# Interface mutations in a minibinder against a Nisaea PAS domain protein

The target was a PAS domain-containing protein from Nisaea, and the sequence used may represent a single domain of it. The binding site spanned helices, strands and loops, and combined a hydrophobic patch with polar and charged residues.

Target sequence: MNLSDVDSDFTAEDLASYAQRAMYGYWLDARGEAILPPKSALDPVEFPRQSLSSIAVVEPIGDGDFRIRIVGTGVRSAVGRDDTGQQVSQIPGTENALARLLQCRDTASAFYTGGPANWANGRQKFYTSLLLPFGAPQHVERIMLVFQFTHHTPANLMKPMPQLFMQPRC

Starting binder, 75 residues: SVAEHYAALAQIEAYLFFLEALGFDPRKVARAGRRARAFFRFVMRSELRGRMTGDQLAEAMLEILRRIIEIKTDR

Predicted starting complex, target first:
Amino acid sequence: MNLSDVDSDFTAEDLASYAQRAMYGYWLDARGEAILPPKSALDPVEFPRQSLSSIAVVEPIGDGDFRIRIVGTGVRSAVGRDDTGQQVSQIPGTENALARLLQCRDTASAFYTGGPANWANGRQKFYTSLLLPFGAPQHVERIMLVFQFTHHTPANLMKPMPQLFMQPRC
Amino acid sequence: SVAEHYAALAQIEAYLFFLEALGFDPRKVARAGRRARAFFRFVMRSELRGRMTGDQLAEAMLEILRRIIEIKTDR
């Protein structure tokens, strides 16, 4: 599979929120012609304004797991807790999210996913998340997640959860 | 409004928190924070309060952070 083909499975218009669209543009610019943008591109003062509240950053830690480096205030408010420092596998309801993070890590490709917010402590019904990998070539060192929480199934989530990886081309 | 100005300050505090959590130099982060907060206080005690929107204030404080953080060696 060509890595650029995975990236082309969705467009910026498929991204439901402003923060997701803006951060995708930022990620593409930072990546340029490389496989991944460098870890140094995780520079919050250079991010599109107003994006931080929707963001979390995770780090691979081995054994198929990730540690949460930071969670933005909007995500913390939406969920009602701060999972900064936690391992993703230890948060109830993250099984699909963990699988997507592993896929993002292993393919070094951006992914757009979502579904029932089972990990959100009953406070949120649905979410979408844009997964943006950063690191050295062929080595994902960080993944940024850009969240949107919704009361309705977003239009770009018209199919069961597994199909959300394979967004239609517009 | 004054509410929008304090919202701008809250945004800057979020940037500082992210910088620290992502491993930026804590001395530079602290300096950047002190400079941005000092600018905030200056604006709030001056006629600039009525002349700057919350958005403009947030952007000005963010530029202060950018300049101080940019001096670091790992950029």

All structures and binding effects described here were computed rather than measured, and they may be mistaken.

In the starting design, binder helix 1 laid Y15, F17, F18, L19, A21 and L22 across a target surface formed by P44, V45, L52, I55, V57, I70 and G72. Binder helix 4 met target V45 through L62, L65 and R66, while binder Q11, D55 and E59 made polar contacts with target R49. Each mutant was built from and compared with the baseline, the best design up to that point.

## Contacts around target R49 and P44

For E59D, the short answer was a prediction of weaker binding. Binder E59, on helix 4, had formed a salt bridge with target R49. Aspartate keeps the charge on a shorter side chain, but the mutant could not be placed reliably on the target, so the cause of the decline remained unclear. E59 was retained.

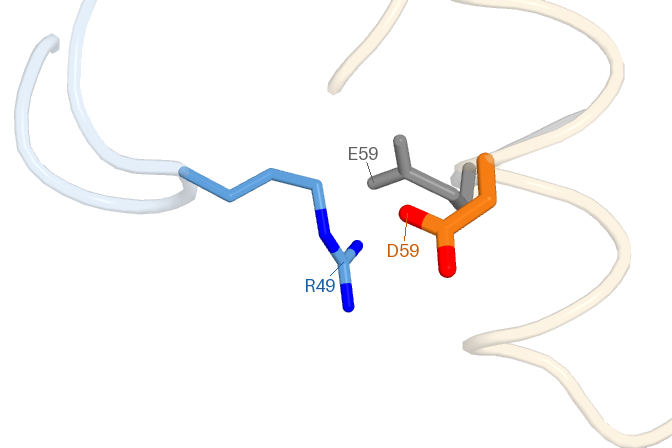
The binder mutation E59D beside target R49, with the old side chain in gray, the new one in orange and the target in blue. Each close-up shows one of several predicted models, with close polar atoms joined by dashes; the text goes by what most predictions agree on, which may be fewer bonds.

Grafting Q11N and L22M onto the baseline greatly loosened its predicted grip on the target. On binder helix 1, Q11 had hydrogen-bonded to target R49, and L22 had rested against target P44 and V57. The shorter asparagine may have fallen short of the arginine, and the flexible methionine may have fitted less snugly than leucine. No dependable model of the complex emerged, and the two effects could not be separated. Both mutations were discarded.

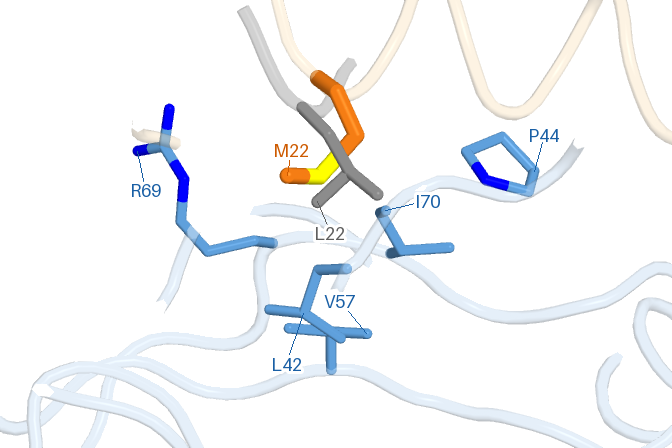
The binder mutation L22M with target L42, P44, V57, R69 and I70.

## The surface near target I70 and T73, and the binder tail

The F17E mutant was predicted to bind the target far better. Binder F17, on helix 1, had lain against target I70. Glutamate preserved that contact and added a salt bridge to target R76, although it also came near the like-charged target D82. Binder F18 gained contact with target V71. A bulky aromatic ring may have been poorly suited to this partly charged edge of the site, and this comparison could not distinguish removal of the ring from addition of the charge. The mutant became the baseline.

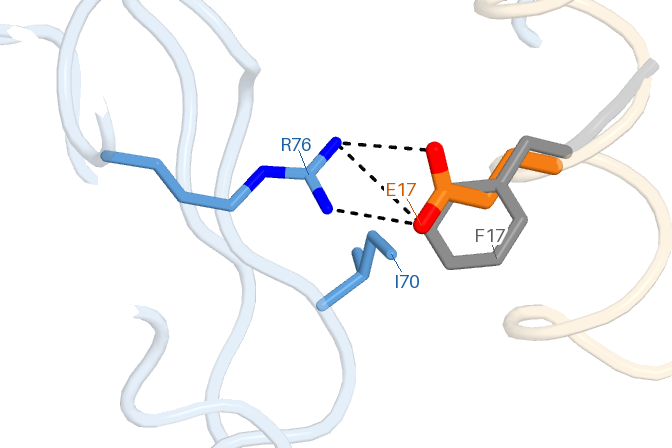
The binder mutation F17E with target I70 and R76.

The modelled grip of the A14E mutant on the target tightened. Binder A14, on helix 1, had only grazed target L52. Glutamate reached across target L52, S53 and T73, and hydrogen-bonded to both the backbone and the side chain of T73. It probably filled unused space while presenting its carboxylate to well-placed donors. A14E joined F17E in the baseline.

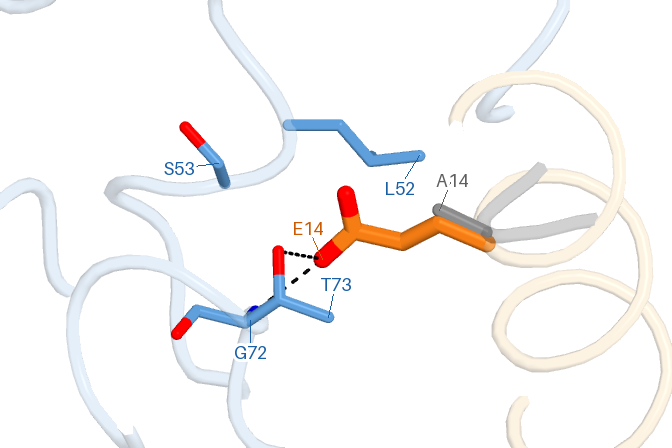
The binder mutation A14E with target L52, S53, G72 and T73.

When the binder carried K72D, its predicted affinity held steady. Binder position 72 lay in the loop after helix 4, where neither lysine nor aspartate made lasting contact with the target, which probably explained why reversing the charge mattered so little. The mutation was not kept.

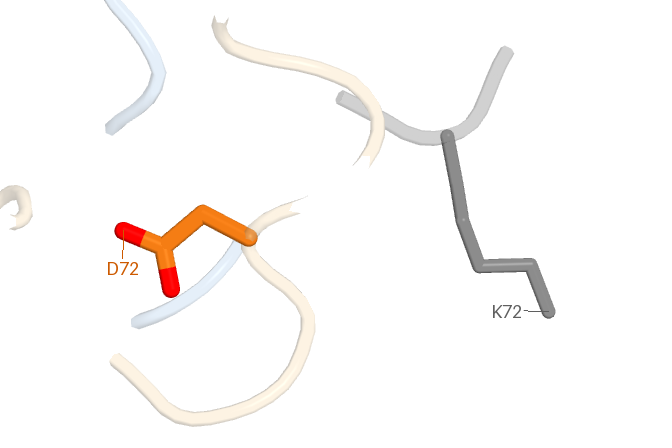
The binder mutation K72D, with the old binder superimposed on the new pose and no target residue near enough to draw.

## The central face of helix 1

E14Y, in short, was predicted to give much weaker binding. Tyrosine still touched target T73, but it lost the glutamate's hydrogen bonds to that residue and its packing against target L52 and S53. Binder L62 also lost contact with target R49. Taken with the alanine result, this suggested that the position rewarded a slender hydrogen-bond acceptor and that bulk was no substitute. E14 was retained.

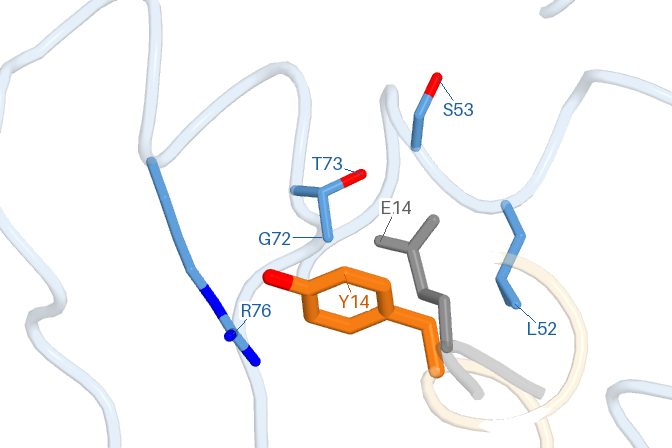
The binder mutation E14Y with target L52, S53, G72, T73 and R76.

Adding F18L and A58S to the baseline sharply loosened its computed hold on the target. Binder F18 had sat in the middle of the hydrophobic patch. Leucine kept the contacts with target P44, L52 and I70 but no longer reached I55, V71 or G72. On helix 4, S58 hydrogen-bonded to target R49, which alanine had scarcely touched. Binder Q11 and Y15 also settled against R49, and binder E17 no longer lay close to target D82. Poorer filling of the patch was the most plausible cause of the loss, although neither mutation was tested alone. Both were dropped.

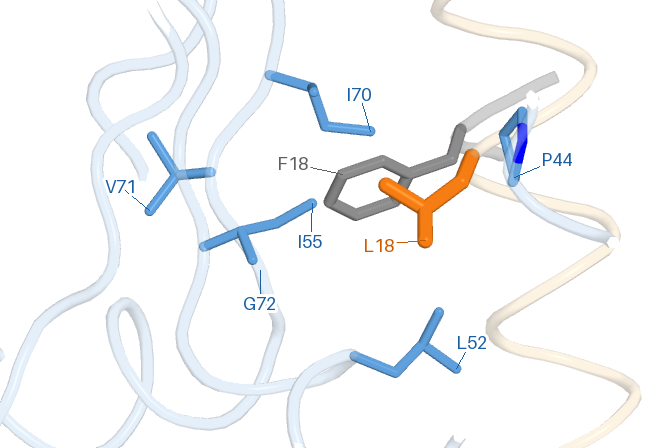
The binder mutation F18L with target P44, L52, I55, I70, V71 and G72.

The Y15W mutant was predicted to bind far worse. Binder Y15 had packed against target P44, V45 and L52. Tryptophan maintained these contacts, reached target R49 and donated a hydrogen bond to the backbone of P44, so the contacts did not explain the result. The larger ring may have strained an already close fit. Y15 stayed in the baseline.

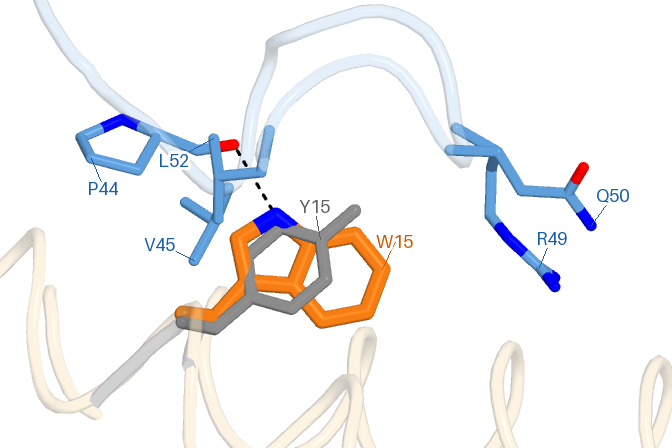
The binder mutation Y15W with target P44, V45, R49, Q50 and L52.

## Helix 4 against target V45 and R49

The modelled grip of the A58Q mutant neither tightened nor loosened. Glutamine turned a marginal contact with target R49 into a hydrogen bond, while binder L62 lost its packing against the same arginine. The changes may have offset each other, or R49 may have had little to gain from another polar partner. The baseline was unchanged.

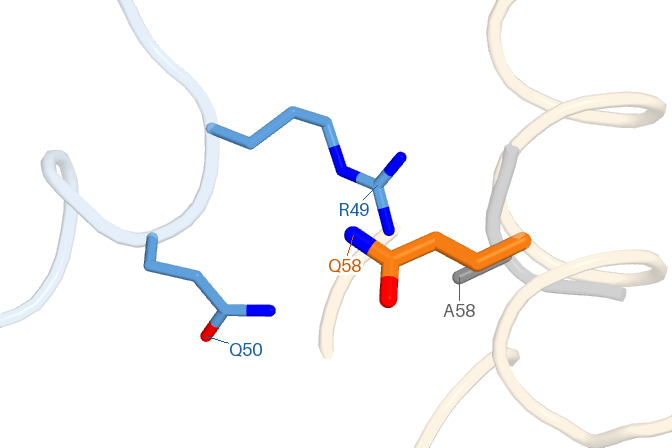
The binder mutation A58Q with target R49 and Q50.

With R66K in the binder, affinity was expected to stay about the same. Lysine preserved the packing on target V45 but not the arginine's hydrogen bond to its backbone, and binder L62 again parted from target R49. Neither interaction therefore appeared essential. The baseline kept R66.

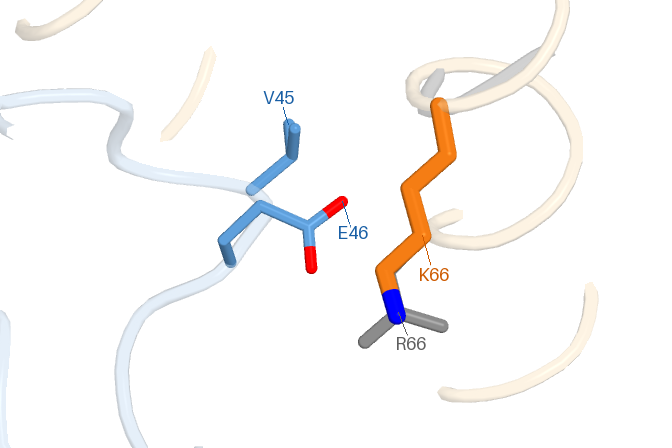
The binder mutation R66K with target V45 and E46.

In brief, E59Y was predicted to make no real difference to binding. Tyrosine gave up the salt bridge and only brushed target R49. Binder L62 and L65 lost their contacts with target R49 and V45, respectively, while binder R66 gained a possibly compensating salt bridge with target E46. Since tyrosine was tolerated and aspartate was not, a simple need for negative charge could not account for position 59. The mutation was not carried forward.

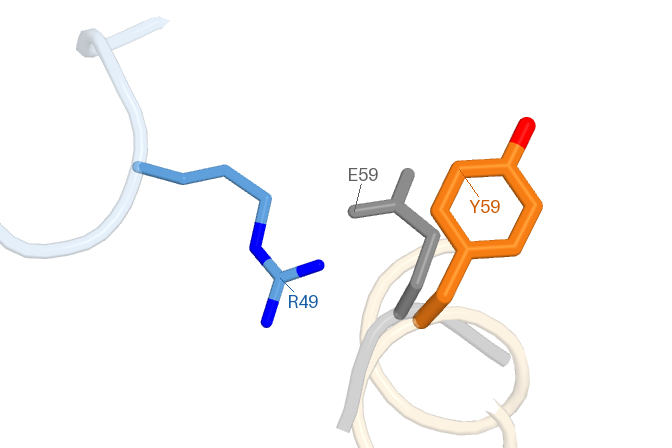
The binder mutation E59Y beside target R49.

## The edge and N-terminal end of helix 1

Introducing E17M into the baseline left its predicted grip about the same. Methionine made only glancing contact with target I70, T73 and R76. It removed both the salt bridge to R76 and the potential repulsion from target D82, effects that may have cancelled. Because a neutral residue did as well as glutamate, the large gain from F17E probably owed much to removal of the phenylalanine. E17 remained in place.

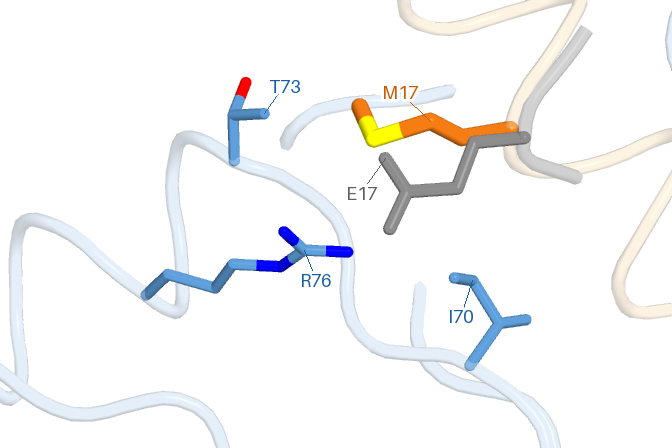
The binder mutation E17M with target I70, T73 and R76.

The A3E mutant bound about equally well, according to the prediction. Binder position 3 lay near the beginning of helix 1, and neither side chain engaged the target consistently, so the added charge apparently had no partner. It was not adopted.

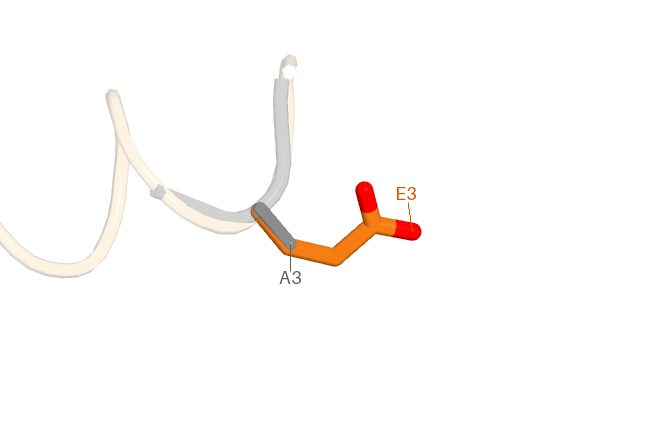
The binder mutation A3E, with no target residue close enough to be shown.

## The target segment from D43 to R49

The predicted grip of the L62D mutant loosened severely. Binder L62, on helix 4, had packed against target V45 and R49, and the mutant yielded no trustworthy bound arrangement. Although aspartate could in principle pair with the arginine, it probably removed nonpolar cover from V45 and placed a charge where shedding water was costly. Earlier mutants had lost the contact between L62 and R49 without penalty, which also pointed to V45. L62 was retained.

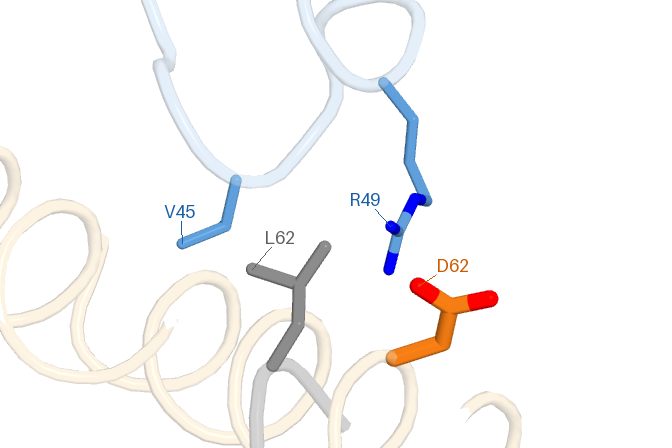
The binder mutation L62D with target V45 and R49, shown with the mutant superimposed on the earlier design's pose.

When the binder carried Q11E and E70H, its predicted affinity rose. In this baseline, binder Q11 had only skimmed target R49 and Q50, whereas E11 packed against R49 and formed a salt bridge with it. On helix 4, E70 had made no stable contact, whereas H70 hydrogen-bonded to target D43 and lay against target E46. Binder R66 also gained packing and a salt bridge with E46. The pair plausibly improved charge matching by adding an acid near an arginine and removing one near acidic residues, but neither mutation could be credited alone. Both were carried forward.

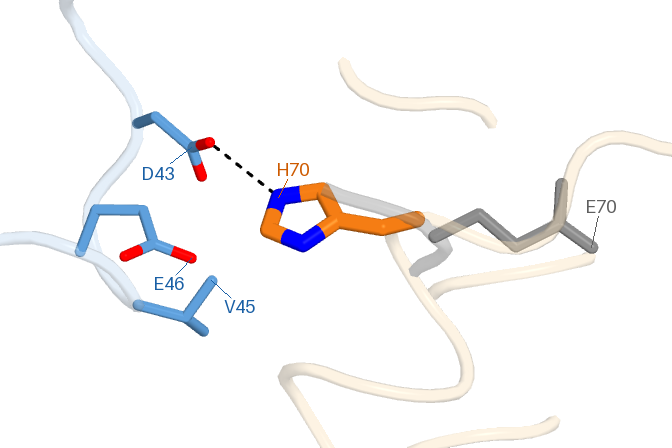
The binder mutation E70H with target D43, V45 and E46.

## The whole interface

The best design overall combined Q11E, A14E, F17E and E70H. It was predicted to bind far better than the starting design, and its interface was modelled with confidence.

Final binder: SVAEHYAALAEIEEYLEFLEALGFDPRKVARAGRRARAFFRFVMRSELRGRMTGDQLAEAMLEILRRIIHIKTDR

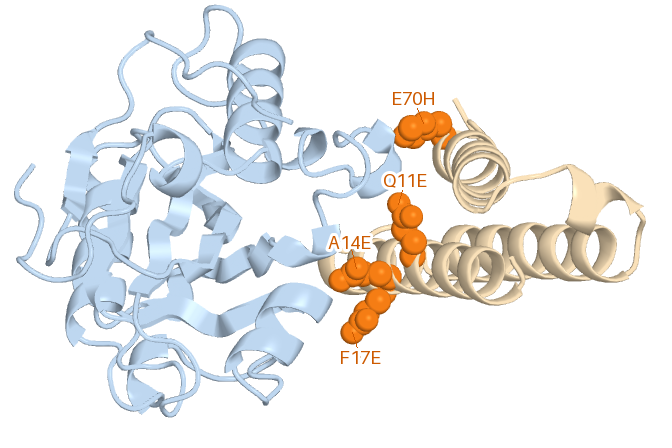
The final complex, with the target in pale blue, the binder in pale orange and the side chains that differ from the start as orange spheres.

The predictions favored a closely fitted hydrophobic core, with binder F18 spanning the patch around target L52, I55 and I70, Y15 against target P44 and V45, and a nonpolar L62 over V45. Binder L19, A21, L22, F24 and L65 completed this surface but were not tested individually. Around the core, the favored features were glutamate at binder position 14 to hydrogen-bond with target T73, a flexible glutamate or methionine at 17, and the combination of E11 facing target R49 with H70 facing target D43 and E46.

Binder positions 3, 58, 59, 66 and 72 each tolerated a substitution without benefit. The predictions disfavored tyrosine at 14, tryptophan at 15, phenylalanine at 17 and aspartate at 59 or 62, as well as the pairs Q11N with L22M and F18L with A58S. Across the series, they favored side chains that matched the local shape and polarity of the target, and added contacts alone did not ensure a gain.